The target is the bacterial RelE/StbE replicon stabilization toxin.

Target sequence: MNIEFRKSFETDLRNLKDRKIKRQIQAIIEEIESAKSLTELRNVKAIQGYRGFYRIRIGDYRLGLYLEQDTVALVRLLHRKEMYRYFP

Starting minibinder: SEERERAIRDLLNALARRGSPRAAWSIVVLHDELVGSLEGDNRRARELLDELADLGRRMPTADEREARRLTRRAERLIRELAEVAERYYRNQ

The predicted pose of the binder on its target:
Amino acid sequence: MNIEFRKSFETDLRNLKDRKIKRQIQAIIEEIESAKSLTELRNVKAIQGYRGFYRIRIGDYRLGLYLEQDTVALVRLLHRKEMYRYFP
Amino acid sequence: SEERERAIRDLLNALARRGSPRAAWSIVVLHDELVGSLEGDNRRARELLDELADLGRRMPTADEREARRLTRRAERLIRELAEVAERYYRNQ
């Protein structure tokens, strides 16, 4: 699947001080690139009530995704407590 | 600047669409690490970011041959920027 980086994700990443998360996101990017659907990823869940929206668990953080056709946009990177309130 | 950030985002998304999502991610990581006080302290880092932005401005109108050339140029600039960042943080 194709990947797109949203400005909101870049802003969230810049505000985050955890350097280890960057290596975990790199691995997720590689998995998404080779996958035919997001359901192939083990830590992915669809956001109930919001078609095309998914999240991936990364420790205490959540990577918010939007799938349109064959493109997965990286939309948000938030702490789990913030994700359930602000994403989508 | 907001315009430079947009140009760099255009470049990284063009790289990701062309099958280079790892190169695109490298730009995201390096831009995150270098923007702000580091960029102010290192002229070469600033020059490299400006060159990457220039490639981002050119990519939307590039034909396939030019897009391949711009992609190879971007990958070289990313490697150089990574070396600049490594030297800076080695001395922190």
């Amino acid at each position: 699947m194709n990947i797109e980086f949203r400005k909101s994700f870049e802003t969230d990443l810049r505000n985050l001080k955890d350097r280890k998360i960057k290596r975990q996101i790199q691995a997720i990017i590689e998995e998404i690139e080779s996958a035919k659907s997001l359901t192939e990823l083990r830590n992915v869940k669809a956001i109930q009530g919001y078609r095309g929206f998914y999240r991936i668990r990364i420790g205490d953080y959540r990577l918010g995704l939007y799938l349109e056709q064959d493109t997965v946009a990286l939309v948000r990177l938030l702490h789990r407590k913030e994700m359930y309130r602000y994403f989508p | 600047s907001e315009e430079r950030e947009r140009a760099i985002r255009d470049l990284l998304n063009a790289l990701a669409r062309r099958g280079s999502p790892r190169a695109a991610w490298s730009i995201v990581v390096l831009h995150d690490e270098l923007v702000g006080s580091l960029e102010g302290d290192n002229r070469r880092a600033r020059e490299l970011l400006d060159e990457l932005a220039d490639l981002g401005r050119r990519m939307p109108t590039a034909d396939e041959r030019e897009a391949r050339r711009l992609t190879r140029r971007a990958e070289r600039l990313i490697r150089e920027l990574a070396e600049v960042a490594e030297r800076y943080y080695r001395n922190q």

Every structure and binding outcome here is a computational prediction, and none has been measured.

## Round 1: D32F

Under D32F, predicted affinity for the target goes down. Binder D32, on helix 2, forms a salt bridge with target K22, which phenylalanine cannot do. That loss may matter in this design, but the variant has no reliable bound structure to check. The starting design remains the incumbent, the best so far.

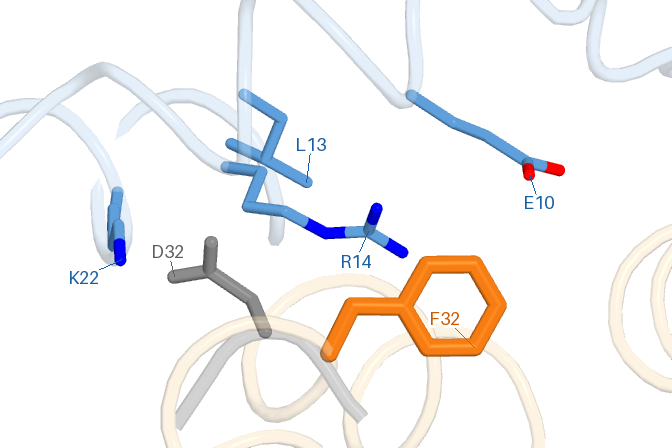
D32F beside target E10, L13, R14 and K22, with the old side chain gray, the new one orange and target residues blue. In every panel, a dashed line is a polar contact in that particular model; the discussion ignores those that don't recur across predictions.

## Round 2: N13L/R22G

The binder with N13L/R22G is expected to bind far less avidly than the incumbent. Its N13, on helix 1, rests against target E4 and hydrogen-bonds to the backbone of target F5, while its R22, on helix 2, pairs with target E30. Neither replacement can make those polar interactions. The new complex is uncertain, and the two effects cannot be separated.

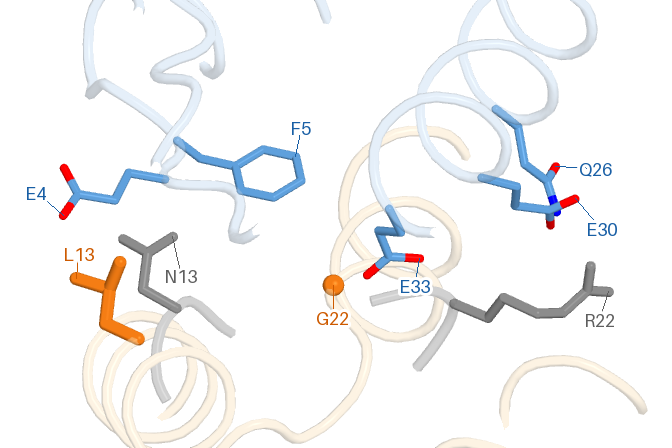
N13L/R22G with target E4, F5, Q26, E30 and E33.

## Round 3: P21R

According to the structural model, P21R sharply decreases predicted binding. Binder P21, on helix 2, sits against target E33. Arginine looks like a natural partner for that glutamate, yet no dependable binding mode emerges. A long, charged side chain may simply fit poorly here.

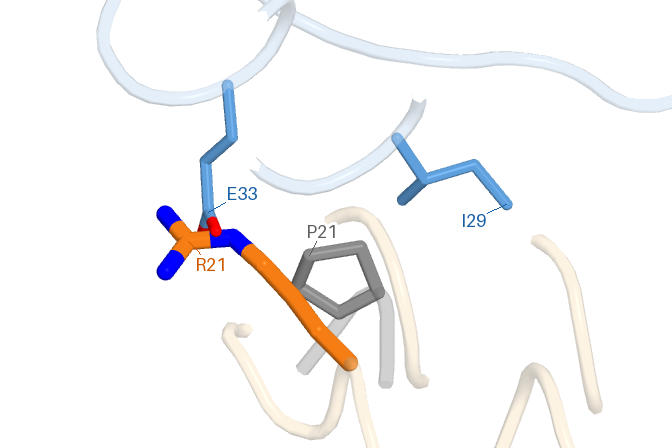
P21R laid onto the earlier design's pose, near target I29 and E33.

## Round 4: E33S

E33S weakens modelled affinity for the target. The binder's own E33, on helix 2, makes a salt bridge with target K22. Serine is short and neutral, so losing that attraction is a plausible cause, although the variant's placement is too uncertain to confirm it.

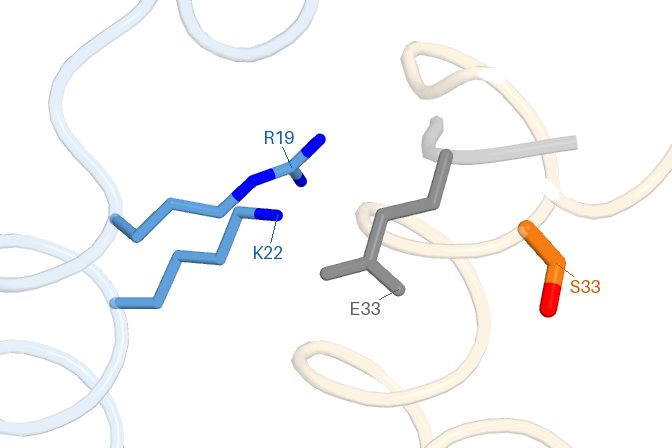
Binder mutation E33S near target R19 and K22.

## Round 5: P21I

With P21I in place, binding is expected to increase greatly relative to the incumbent. Where proline touches only target E33, isoleucine also reaches target I3, F5 and I29. Its branched, nonpolar side chain probably helps by covering a hydrophobic patch that proline leaves open. P21I is carried forward in the new incumbent.

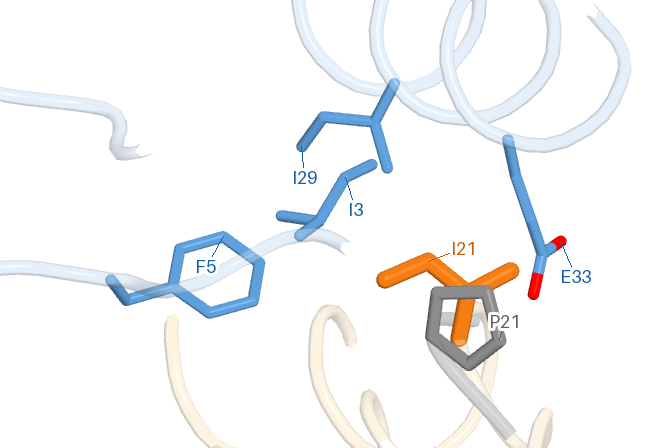
P21I among target I3, F5, I29 and E33.

## Round 6: E5H/R22K

Under E5H/R22K, computed affinity drops steeply. On binder helix 1, E5 grazes target R14, whereas histidine finds no lasting partner. At binder position 22, lysine keeps the positive charge but only brushes target E30, losing the salt bridge. Binder N13 also slips off target E4. Arginine's reach may be important, though neither mutation is tested alone.

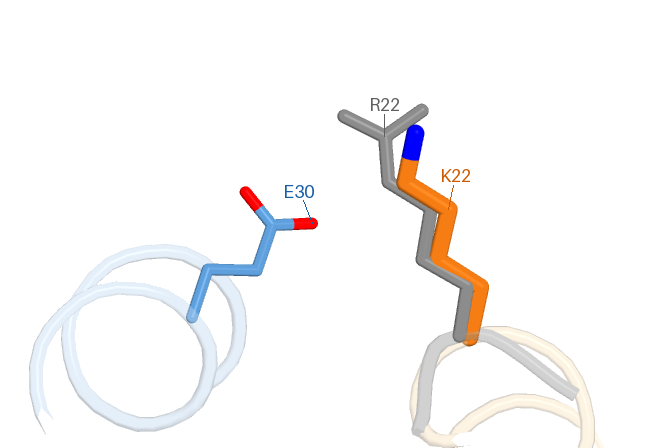
R22K beside target E30.

## Round 7: D32Y

The binder with D32Y is predicted to bind about as avidly as the incumbent. In the incumbent, binder D32 bridges to target K22, lies against target R14 and hydrogen-bonds to that residue's backbone. Tyrosine keeps only the packing on R14, suggesting that the polar contacts are dispensable in this background or offset by the ring. The mutation is not kept.

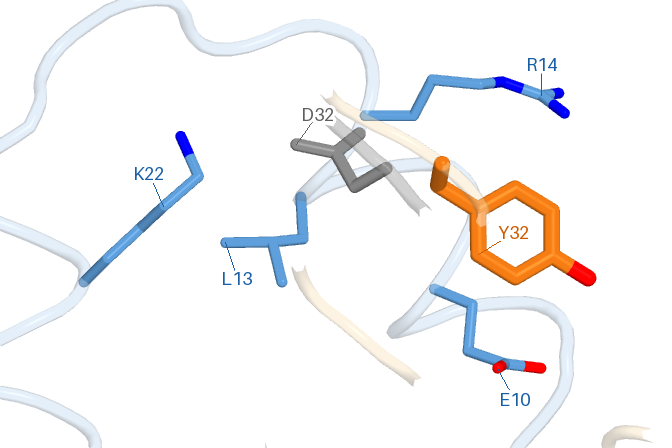
D32Y with target E10, L13, R14 and K22.

## Round 8: A24S

In the structural model, A24S greatly decreases predicted binding. Alanine and serine at this helix 2 position both make only glancing contact with target F5, so the contacts do not explain the result. One possibility is that a hydroxyl is costly to bury beside the aromatic ring.

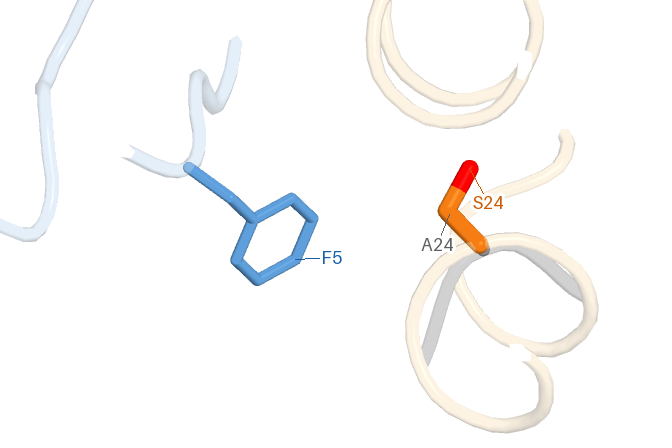
A24S next to target F5.

## Round 9: L12F

L12F severely weakens predicted affinity. Binder L12, on helix 1, nestles against target F5. Phenylalanine touches both F5 and target E10, and the binder shifts. Its R9 loses its packing on target K7 and its salt bridge to E10, ending up near the like-charged target R14, and its N13 leaves target E4.

New contacts, from binder A16 to target F5 and binder R22 to target E33, apparently fail to compensate. The ring seems too bulky for the original arrangement.

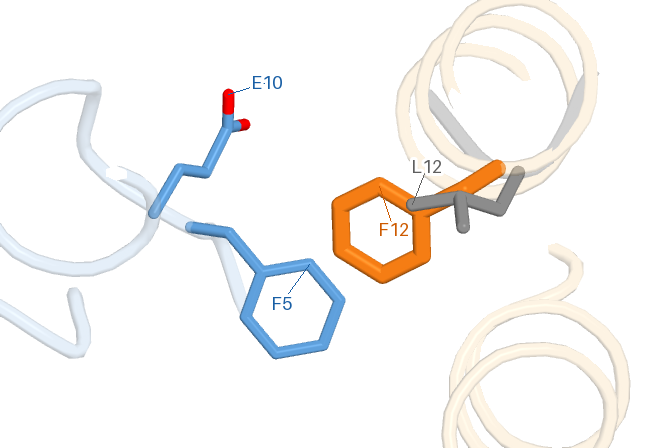
L12F near target F5 and E10, with the old binder laid onto the new pose.

## Round 10: R9Q/L12V

Once R9Q/L12V is introduced, binding is expected to decrease relative to the incumbent. On binder helix 1, glutamine trades arginine's packing on target K7 and salt bridge with target E10 for hydrogen bonds to E10 and the target F5 backbone. Valine still touches F5. Elsewhere, binder V28 gains contact with E10 and binder D32 bridges to target R14. The missing charge, the smaller hydrophobe or both could account for the decline.

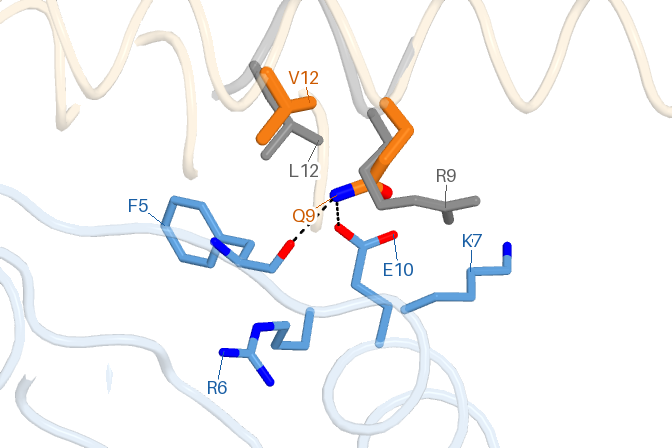
R9Q/L12V with target F5, R6, K7 and E10.

## Round 11: D32Q/Y89R

Under D32Q/Y89R, predicted affinity goes up. Binder Q32 still leans on target R14 but gives up aspartate's backbone hydrogen bond and its salt bridge to target K22. Binder V29 and E33 also lose their hold on K22. On binder helix 4, Y89 has no stable target contact, and arginine there approaches the like-charged target R19.

These contacts offer no clear reason for a gain, and neither mutation can claim it alone. Both join the incumbent.

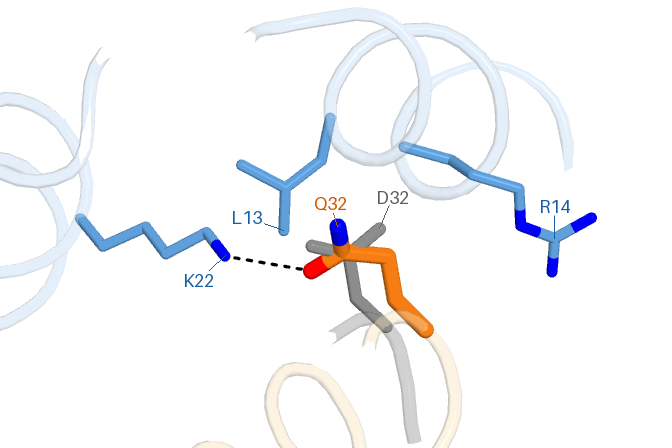
D32Q beside target L13, R14 and K22.

## Round 12: R9K/E33G

The binder with R9K/E33G is expected to bind much less avidly than the incumbent. Lysine retains the salt bridge to target E10 and hydrogen-bonds to the target F5 backbone, but no longer lies against target K7. Binder N13 loses its own bond to that backbone and its contact with target E4.

Glycine removes binder E33's salt bridge, now made with target R19, and may also loosen helix 2. Either mutation could be responsible.

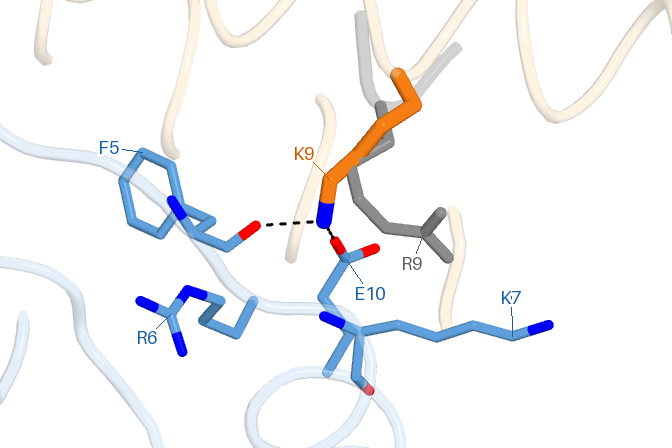
R9K with target F5, R6, K7 and E10.

## Round 13: W25H/Q32E

The structural model predicts a large decrease in binding for W25H/Q32E. Binder W25, on helix 2, spreads across target F5, F9, L13, K22, I25, Q26 and I29, while binder Q32 meets target R14. The smaller, more polar histidine probably cannot fill tryptophan's largely hydrophobic site. However, the variant cannot be placed with confidence, and Q32E may contribute too.

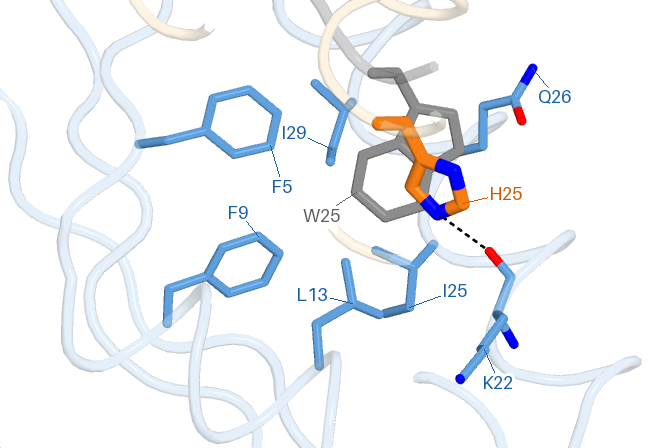
W25H among target F5, F9, L13, K22, I25, Q26 and I29.

## Round 14: R9D

R9D weakens computed affinity. Aspartate gains a salt bridge to target K7, but puts a negative charge beside target E10, arginine's former partner. Binder N13 also loses contact with target E4. With both charges on offer here, pairing with E10 appears to be the better deal.

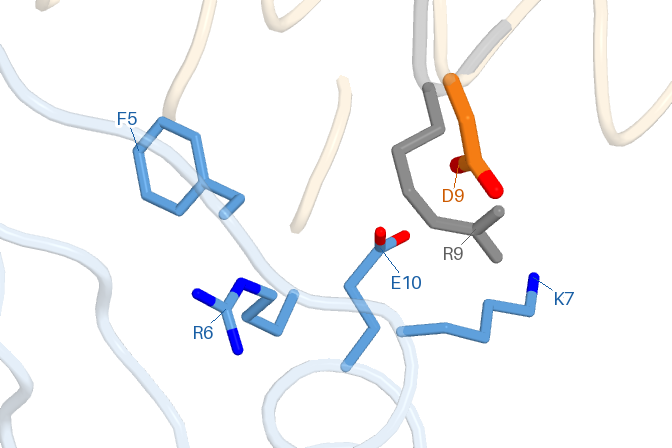
R9D near target F5, R6, K7 and E10.

## Round 15: I21N/V29Y

With I21N/V29Y, binding is expected to fall far below the incumbent's. Asparagine puts a polar amide where binder I21 covers target I3, F5, I29 and E33. Tyrosine adds bulk further along helix 2, where binder V29 only skims target K22. No trustworthy complex results. Round 5 makes the loss of isoleucine a likely cause, without clearing V29Y.

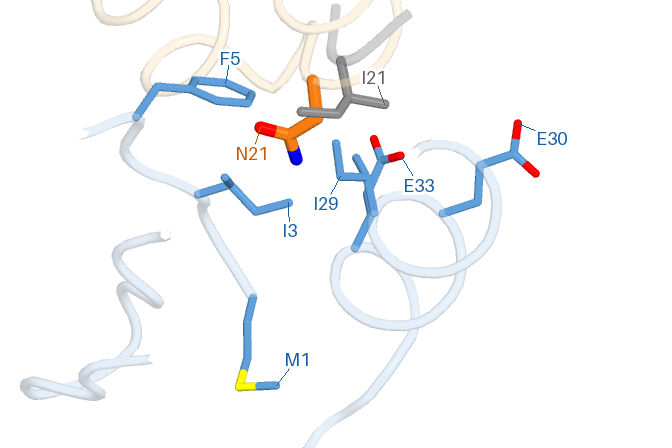
I21N with target M1, I3, F5, I29, E30 and E33.

## Round 16: R17M/E33L

Under R17M/E33L, modelled affinity goes down sharply. On binder helix 1, methionine settles against target N2, which arginine hardly reaches. Leucine at binder position 33 loses the salt bridge to target R19 and finds no steady substitute, and binder W25 loses contact with target K22. These losses may outweigh the added packing.

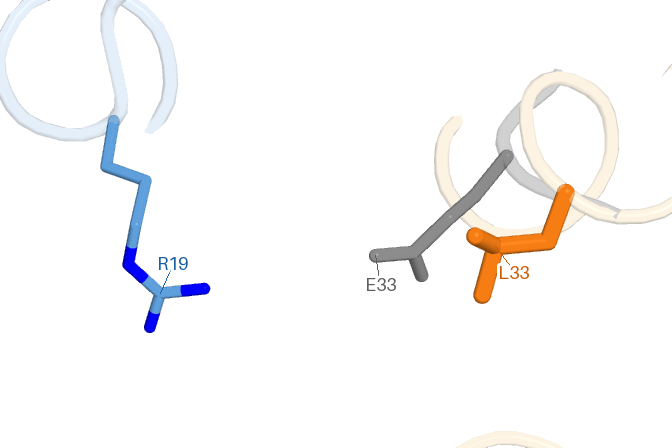
Binder mutation E33L beside target R19.

## Round 17: N13Q/R22G

The binder with N13Q/R22G is predicted to bind far less avidly than the incumbent. Glutamine preserves the hydrogen bond to the target F5 backbone, but not asparagine's snug fit against target E4 and F5. Glycine abandons target E30, salt bridge included. Binder I21 also loses target I29, while binder V29 gains contact with target K22. R22G features in round 2 as well, but both times N13 changes with it, so the blame cannot be divided.

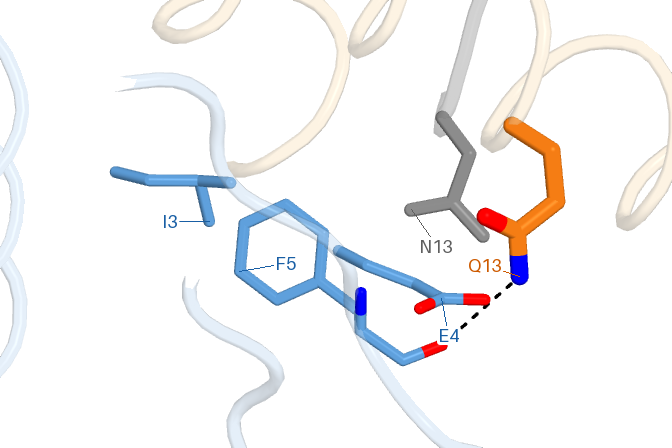
N13Q alongside target I3, E4 and F5.

## Round 18: E5K

According to the structural model, E5K decreases predicted binding. Binder E5 lies just within reach of target R14, and lysine places a positive charge next to that arginine. Repulsion is the likely explanation, even at such a light contact.

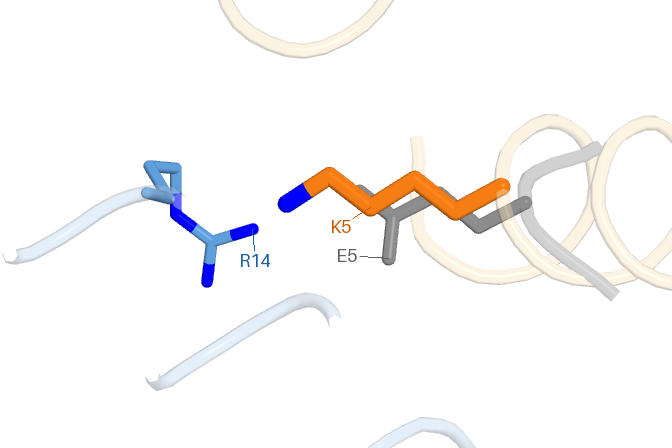
E5K beside target R14.

## Round 19: S20R

S20R improves predicted affinity. Binder position 20 lies in the loop before helix 2, and neither serine nor arginine makes a persistent target contact, so direct interactions do not account for the gain. An effect on loop shape or longer-range electrostatics is possible. S20R is carried forward.

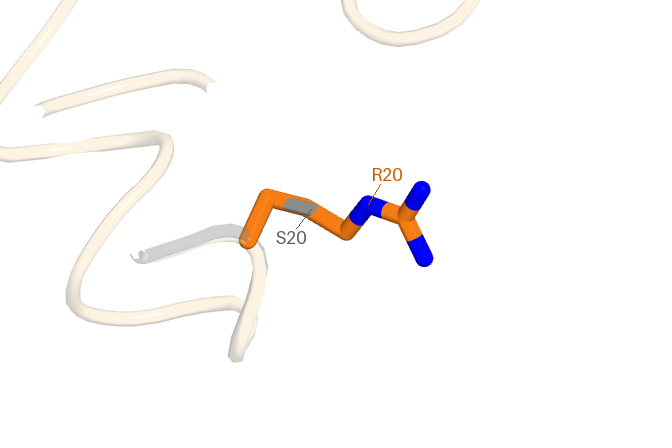
S20R, with no target residue close enough to be drawn.

## The final design

The best design overall carries S20R/P21I/D32Q/Y89R. It is predicted to bind far better than the start, and its interface is modelled with confidence.

Final sequence: SEERERAIRDLLNALARRGRIRAAWSIVVLHQELVGSLEGDNRRARELLDELADLGRRMPTADEREARRLTRRAERLIRELAEVAERYRRNQ

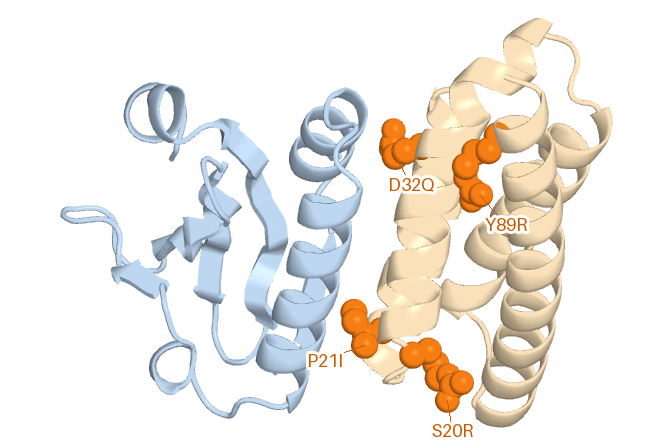
The whole final complex, with the target pale blue, the binder pale orange and the side chains changed by S20R/P21I/D32Q/Y89R as orange spheres.

## What this target wants

The predictions favor a close hydrophobic fit around target F5. Binder W25 supplies a large aromatic surface, I21 extends the cover to target I3 and I29, and L12 and V28 add aliphatic contacts with F5. Position 21 gives the clearest evidence, since isoleucine alone brings a large predicted gain. Nearby, position 24 does best as a small, nonpolar alanine.

Around that core, the favored designs keep binder N13 hydrogen-bonded to the target F5 backbone and match the target's charges. Binder R9 and R22 pair with target E10 and E30, and in the final model binder E2 and E5 pair with target K7 and R14. Binder E33 also looks worth keeping: every variant replacing it fares worse, although it is not among the final model's contacts. Position 32 appears more flexible once I21 is present, with glutamine resting on target R14. The arginines at binder positions 20 and 89 have no clear contact-based benefit.

The predictions argue against extra bulk at binder position 12, polar or charged side chains at 21 and 24, and charge reversals at 5 and 9. On the less direct evidence of paired mutations, they also discourage shrinking W25 or replacing R9, N13 or R22, even with a close chemical relative.